Nanobody changes against a Burkholderiales hemerythrin

Target, hemerythrin from Burkholderiales (possibly one domain of it): MPNRAAWEPDHQVGHTTIDTQHQGLLDQCNVLADLCAADDGAHWHPSFDAAFERLKALAREHFETEATLLAGDAQRLEDHRSECEEFDYLVGEIVTADNFSRLELQRFLTLWCVGHVAGSAPGWRAWLASGNAPA

Starting nanobody, numbered sequentially along the chain: QVQLQESGGGLVQAGGSLRLSCAASGIIFRKATVAWYRQTPGKQRERIAIIMRRGPASYVDSVKGRFTISRDDAKNTMYLQMNSLIPEDTAVYYCNLQPHRDGRRVEFWGRGTQVTVSS

Co-folded model of the target and the binder:
């Protein structure tokens, strides 16, 4: 069974770009989930792979946005870069495994993305409360 | 110098339980991705459980519901609780640590611990 992501109220941080990008990541995880649930062997290669490339592009854009916002805080920027490297590493390990499964990739992507959205939200809310970001 | 040391392996009867530990030294454990792999003779290592930096854990289907990965960052130790063991779980179990630092793709492996499940 694929993993699905639900947007929860405490995922929202109150920054328009971050909230939009976080919602877009979770929505794209659910696109991949739909493609796994409809997997009849005929459509999973082209549609899934294109949707996966879109997820990677959304993640890259989002990571760049977060890095830009963190540019003045070297420690937080280093932690952020390490988290992004985890994403790239784990995706690479899954897609090159001898027993590669698009379902396992989809499950990982959803877990990682929900973990990122939910786990980063308190820090972003605190950052906004300190007056560091435009609304 | 990074060192990983597994412990807790051994012989156990089918249906039994074991808890594996992996102690890390020489590295900041709390910012790493940690995983358990296993390998039977003649096959490639299989990642069976992973715990991500932010805490989510993922499992391959063959162990899901029976195995639990966890970590204690204060002690630089990760664990694999293995319940309802079956003979097919017999393997050498390895801990793996990925620090994800400085743009380098470096990983560290333990020496492995044998788990043998008898019927």

All structures and binding effects here are computed rather than measured, so they may be mistaken.

If I had to sum up the prediction for H100F, it'd be "much worse". In the starting binder, CDR3's H100 lies against target S82, E85, E86 and Y89, with a backbone hydrogen bond to S82. With phenylalanine, the complex can't be placed reliably. My guess is that this acidic patch suits a polar ring better than a purely hydrophobic one.

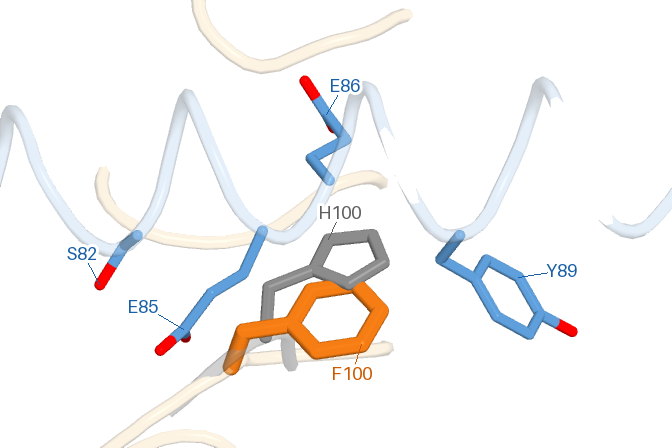
H100F near target S82, E85, E86 and Y89, with the old side chain gray, the new one orange and the target's residues blue. Here and below, any dashes link polar atoms that lie close in one sampled model; the discussion ignores those that don't recur across predictions.

I'd log R53T/P56A/R101K as likely tighter than the parent, the best design so far. In CDR2, R53 spreads across target S82, E83 and E86, whereas threonine concentrates on E86, adding a side-chain hydrogen bond to the existing backbone one. A56 settles against target L111, which proline only grazed. In CDR3, K101 trades a salt bridge with target E78 for a backbone hydrogen bond to E85. The credit can't be divided, and all three changes carry forward.

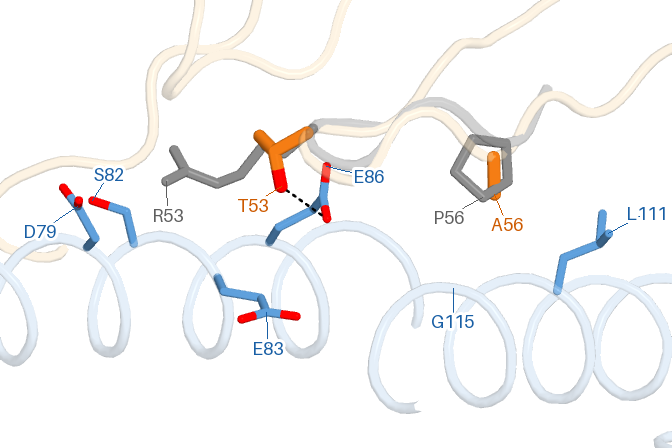
R53T and P56A with target D79, S82, E83, E86, L111 and G115.

Note that R30K/H100I/G103A is expected to weaken the complex greatly. CDR1 position 30 loses its salt bridge with target D79, and CDR3 position 103 loses its backbone bond to target E85. Of the histidine's partners on the target, isoleucine keeps only E86. That fits a preference for histidine, though the other changes may contribute.

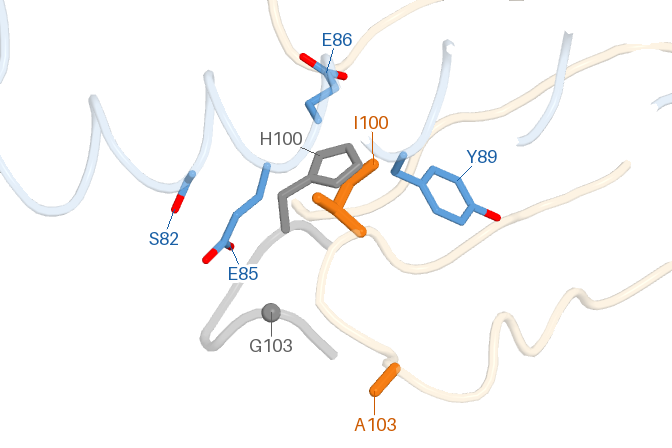
H100I and G103A with target S82, E85, E86 and Y89.

Let's talk about D102G. It hurts predicted binding. The CDR3 aspartate only brushes target E85, and glycine actually gains a backbone hydrogen bond there, so the contacts don't explain the result. Glycine may make the loop too flexible.

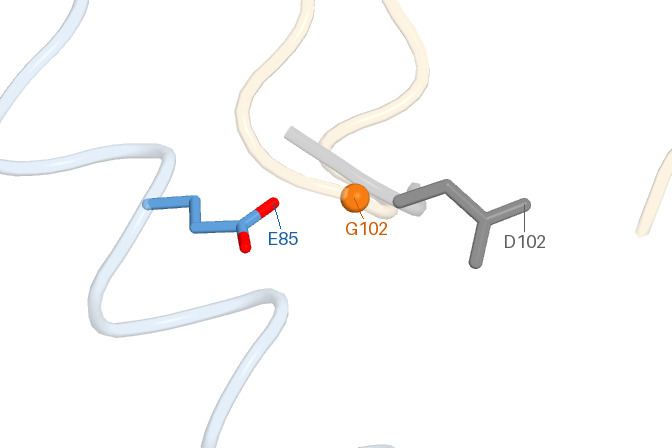
D102G beside target E85.

With S58A in place, the modelled binder appears to outbind the parent by a wide margin. The CDR2 serine hardly reaches target L111, while alanine nestles against target F100, E104 and F108. The binder shifts, and its framework R47 exchanges a salt bridge with target E93 for hydrogen bonds to N99. Dropping the hydroxyl probably lets this spot sit closer to the aromatic rings. This candidate becomes the parent.

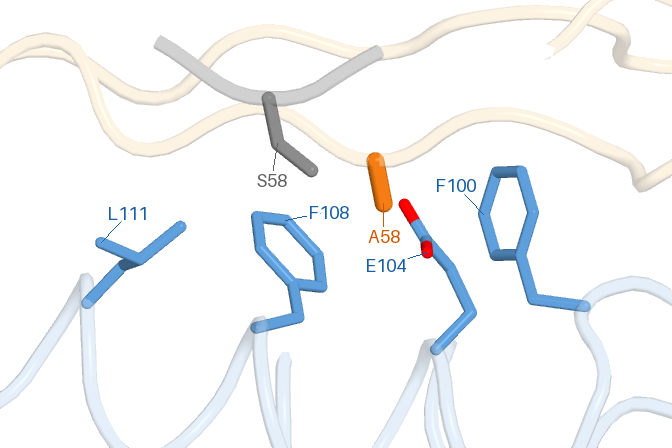
S58A with target F100, E104, F108 and L111.

The A32R/A58L/K101Y candidate's predicted grip is far looser than the parent's. CDR1's R32 finds no stable partner, and Y101 rests against target E85 without the backbone bond. L58 still meets target F100 and F108 but loses E104, and the binder moves, breaking the bonds from its R47 to target N99. Leucine may be too bulky, though it isn't tested alone.

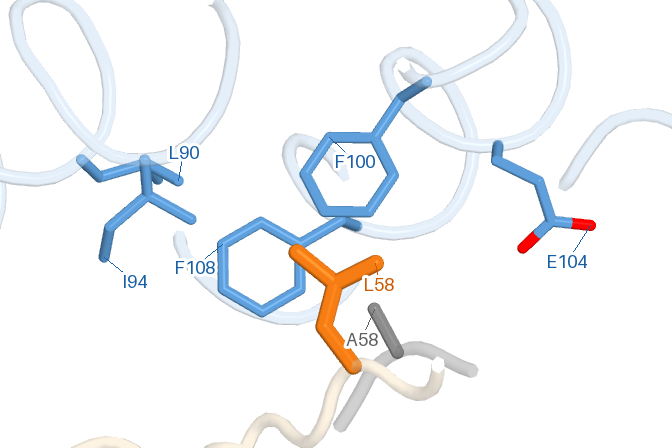
A58L with target L90, I94, F100, E104 and F108.

My short verdict on K31E/T53V/Y59W is "predicted to be much worse". In CDR1, the salt bridge from K31 to target D79 becomes an encounter between negative charges. Valine has threonine's shape but lacks its hydroxyl, and the side-chain bond to target E86 disappears. CDR2's W59 loses the backbone bond to target E104. Any of these could matter.

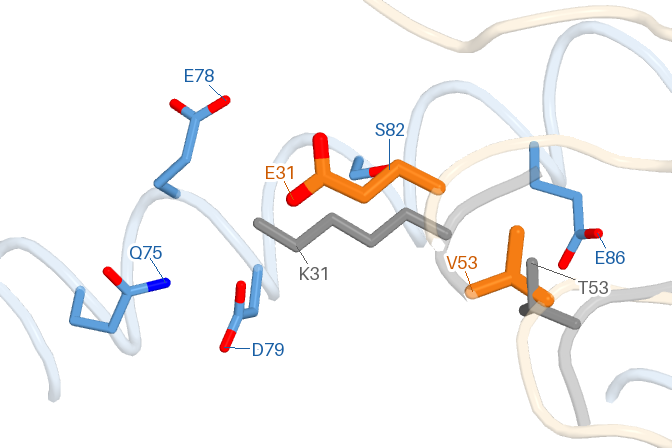
K31E and T53V with target Q75, E78, D79, S82 and E86.

D102T goes down as likely on par with the parent. Threonine only skims target R81 and E85. The binder's K101 and G103 lose their backbone bonds to E85 at no apparent cost, suggesting those bonds are dispensable. The parent keeps its aspartate.

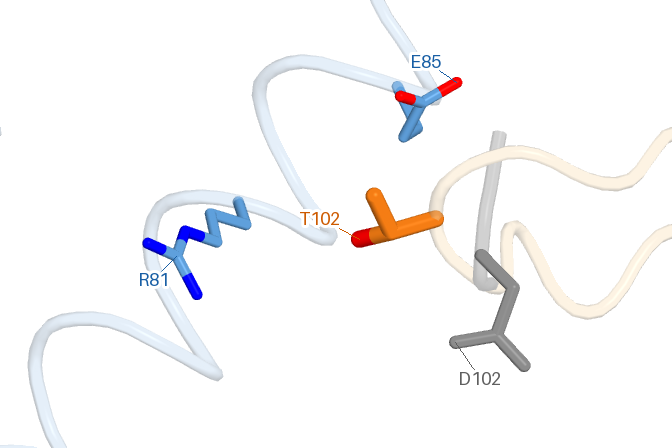
D102T near target R81 and E85.

Y59F is expected to leave the strength of the complex about unchanged. The hydrogen bond to target E104 comes from the binder's backbone and survives, so the tyrosine hydroxyl seems unnecessary. With no gain, Y59 stays.

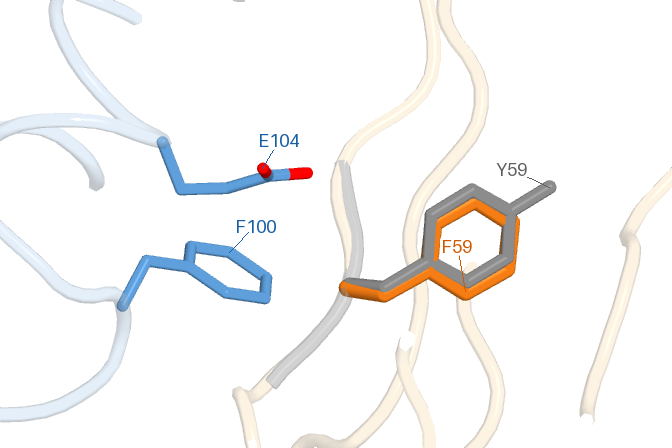
Y59F with target F100 and E104.

Next, consider G103S. It makes little difference to predicted binding and isn't kept. Serine retains only a faint contact with target E85, and the backbone bonds to it from binder positions 101 and 103 both go. Again, this stretch of CDR3 seems to contribute little through those bonds.

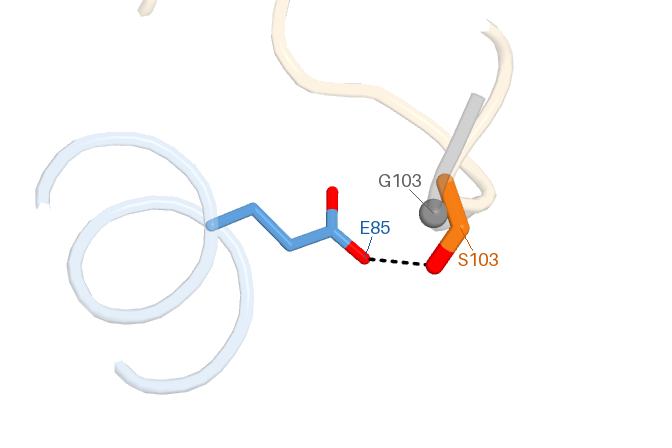
G103S beside target E85.

With A56Q, the modelled binder appears to fall far short of the parent. Alanine by now fits against target F108, L111 and W112. Glutamine gains a hydrogen bond to the L111 backbone and touches G115, but leaves both aromatic rings, while binder R47 loses target N99. I infer that a longer polar side chain spoils a close hydrophobic fit, and the new bond doesn't compensate.

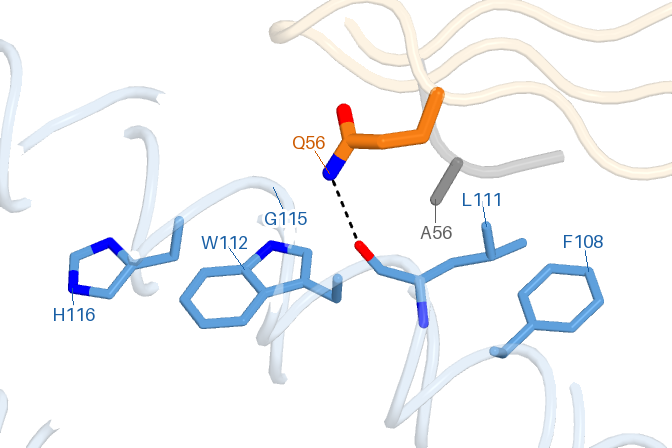
A56Q with target F108, L111, W112, G115 and H116.

For I50N/T53N/A57Y, the computed hold on the target is much weaker than before. CDR2's I50 sits against target I94, F100 and F108, a greasy surface that the polar asparagine largely abandons. N53 loses target E86 altogether. Y57 makes firmer contact with target L111 than alanine did, but the binder shifts and its R47 bonds to target N99 break. The losses at 50 and 53 are plausible causes, though neither is isolated.

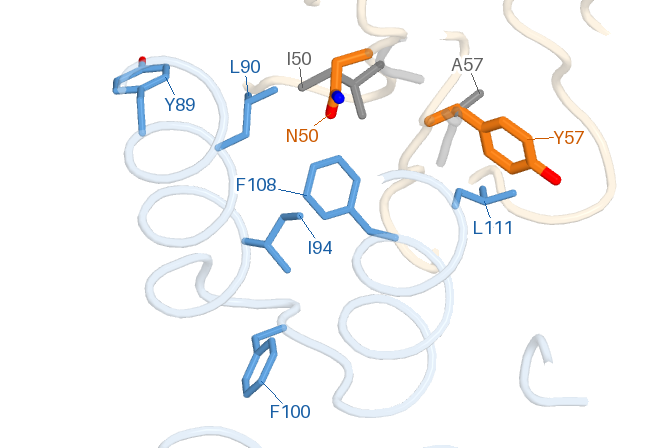
I50N and A57Y with target Y89, L90, I94, F100, F108 and L111.

Summing up T33I/Q98F/K101L, I'd call the prediction far worse. In CDR1, isoleucine still touches target E86 and Y89 but can't reproduce threonine's hydrogen bond to E86. CDR3's F98 leans on target Y89 just as glutamine did, L101 disengages, and binder R47 loses target N99. Making this face more hydrophobic appears to sacrifice polar contacts for little return.

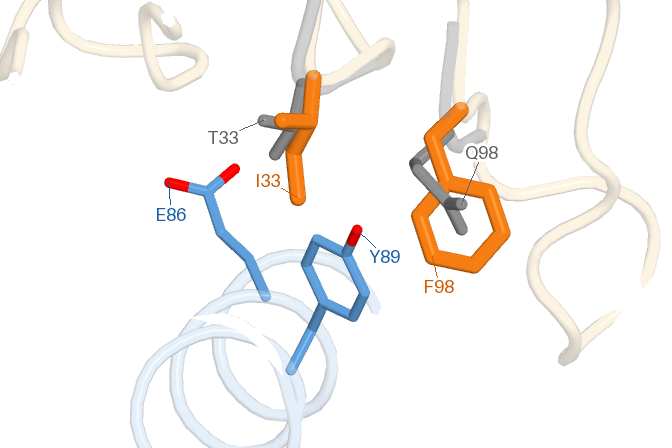
T33I and Q98F with target E86 and Y89.

Put M52I down as likely looser than the parent. Both CDR2 side chains contact target E86, L90, F108 and W112, so the differences lie nearby. Binder A56 loses target W112, and binder R54 moves its hydrogen bond from the backbone of target G119 to that of G115. Flexible methionine may fit this space without disturbing its neighbours as branched isoleucine does.

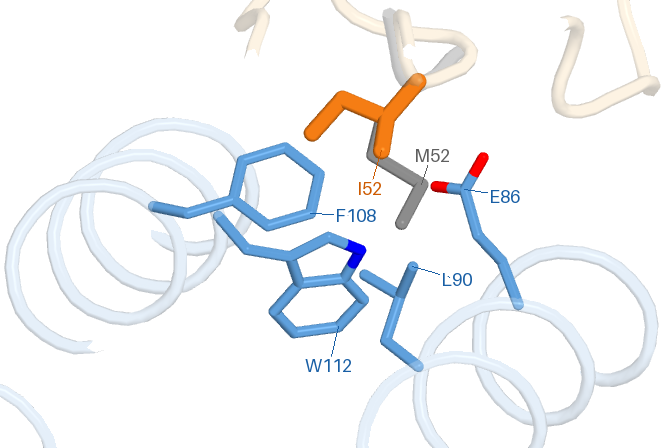
M52I with target E86, L90, F108 and W112.

Y59S/Q98T/D102S is expected to weaken the complex. S59 loses the backbone bond to target E104, T98 keeps contact with target Y89, and S102 has no lasting partner. Binder R47 also loses contacts with target N99 and F100. Since phenylalanine is tolerated at 59, a ring of that size may help position the backbone, but neither serine nor tryptophan is tested there alone.

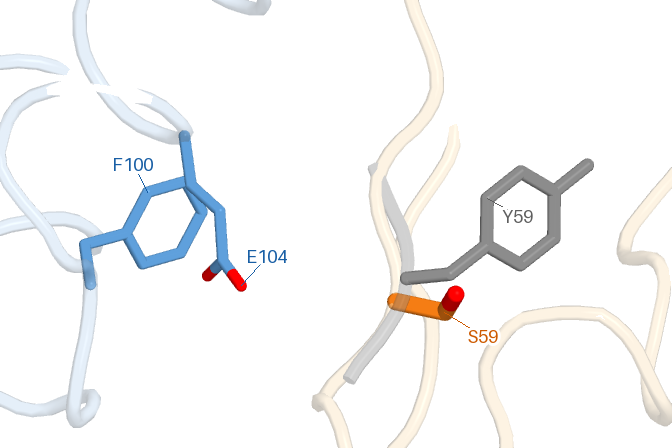
Y59S with target F100 and E104.

Now take A32G/R54G/A57I. It badly hurts predicted binding. CDR2's R54 forms a salt bridge with target E83, lies along G115, G119 and S120, and hydrogen-bonds to the G119 backbone. Glycine gives all of that up. Positions 32 and 57 make only marginal contact to begin with, so I suspect the arginine's loss most, although the whole binder also shifts.

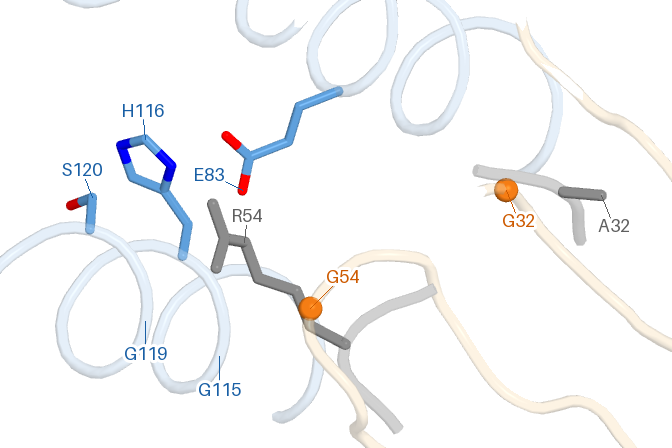
R54G and A32G with target E83, G115, H116, G119 and S120.

The best design overall carries R53T/P56A/S58A/R101K. It is predicted to bind far better than the start, with a confidently modelled interface.

Final sequence: QVQLQESGGGLVQAGGSLRLSCAASGIIFRKATVAWYRQTPGKQRERIAIIMTRGAAAYVDSVKGRFTISRDDAKNTMYLQMNSLIPEDTAVYYCNLQPHKDGRRVEFWGRGTQVTVSS

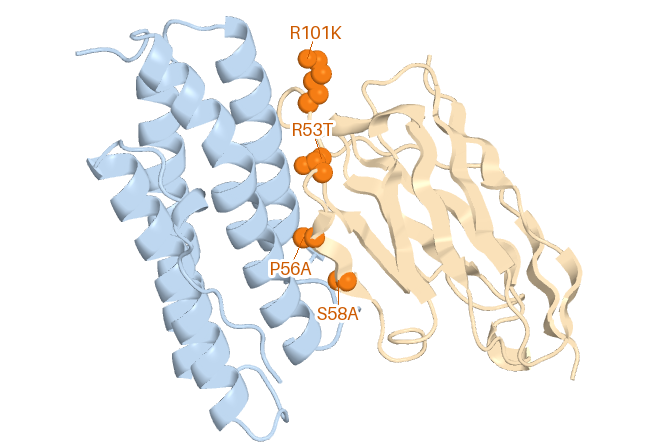
The final complex, with the target pale blue, the binder pale orange and side chains that differ from the start as orange spheres.

So what does this target want? The predictions favor a close hydrophobic fit between CDR2 and target L90, I94, F100, F108, L111 and W112. On the binder, that means small alanines at 56 and 58, flexible methionine at 52 and probably a hydrophobic residue at 50. The single-change evidence is strongest at 56 and 58. Tyrosine or phenylalanine serves at 59, and framework R47's bonds to target N99 accompany the improved pose.

Along the target's acidic surface, the predictions favor histidine at binder position 100. With less certainty, because these were changed in groups, they also favor threonines at 33 and 53 to bond with target E86, and positive charges at 31 and 54 to meet target D79 and E83. Binder positions 102 and 103 tolerate threonine and serine respectively. Avoid a long polar side chain at 56, a hydroxyl at 58, isoleucine at 52, phenylalanine at 100, glycine at 102 and, probably, negative charge facing target D79.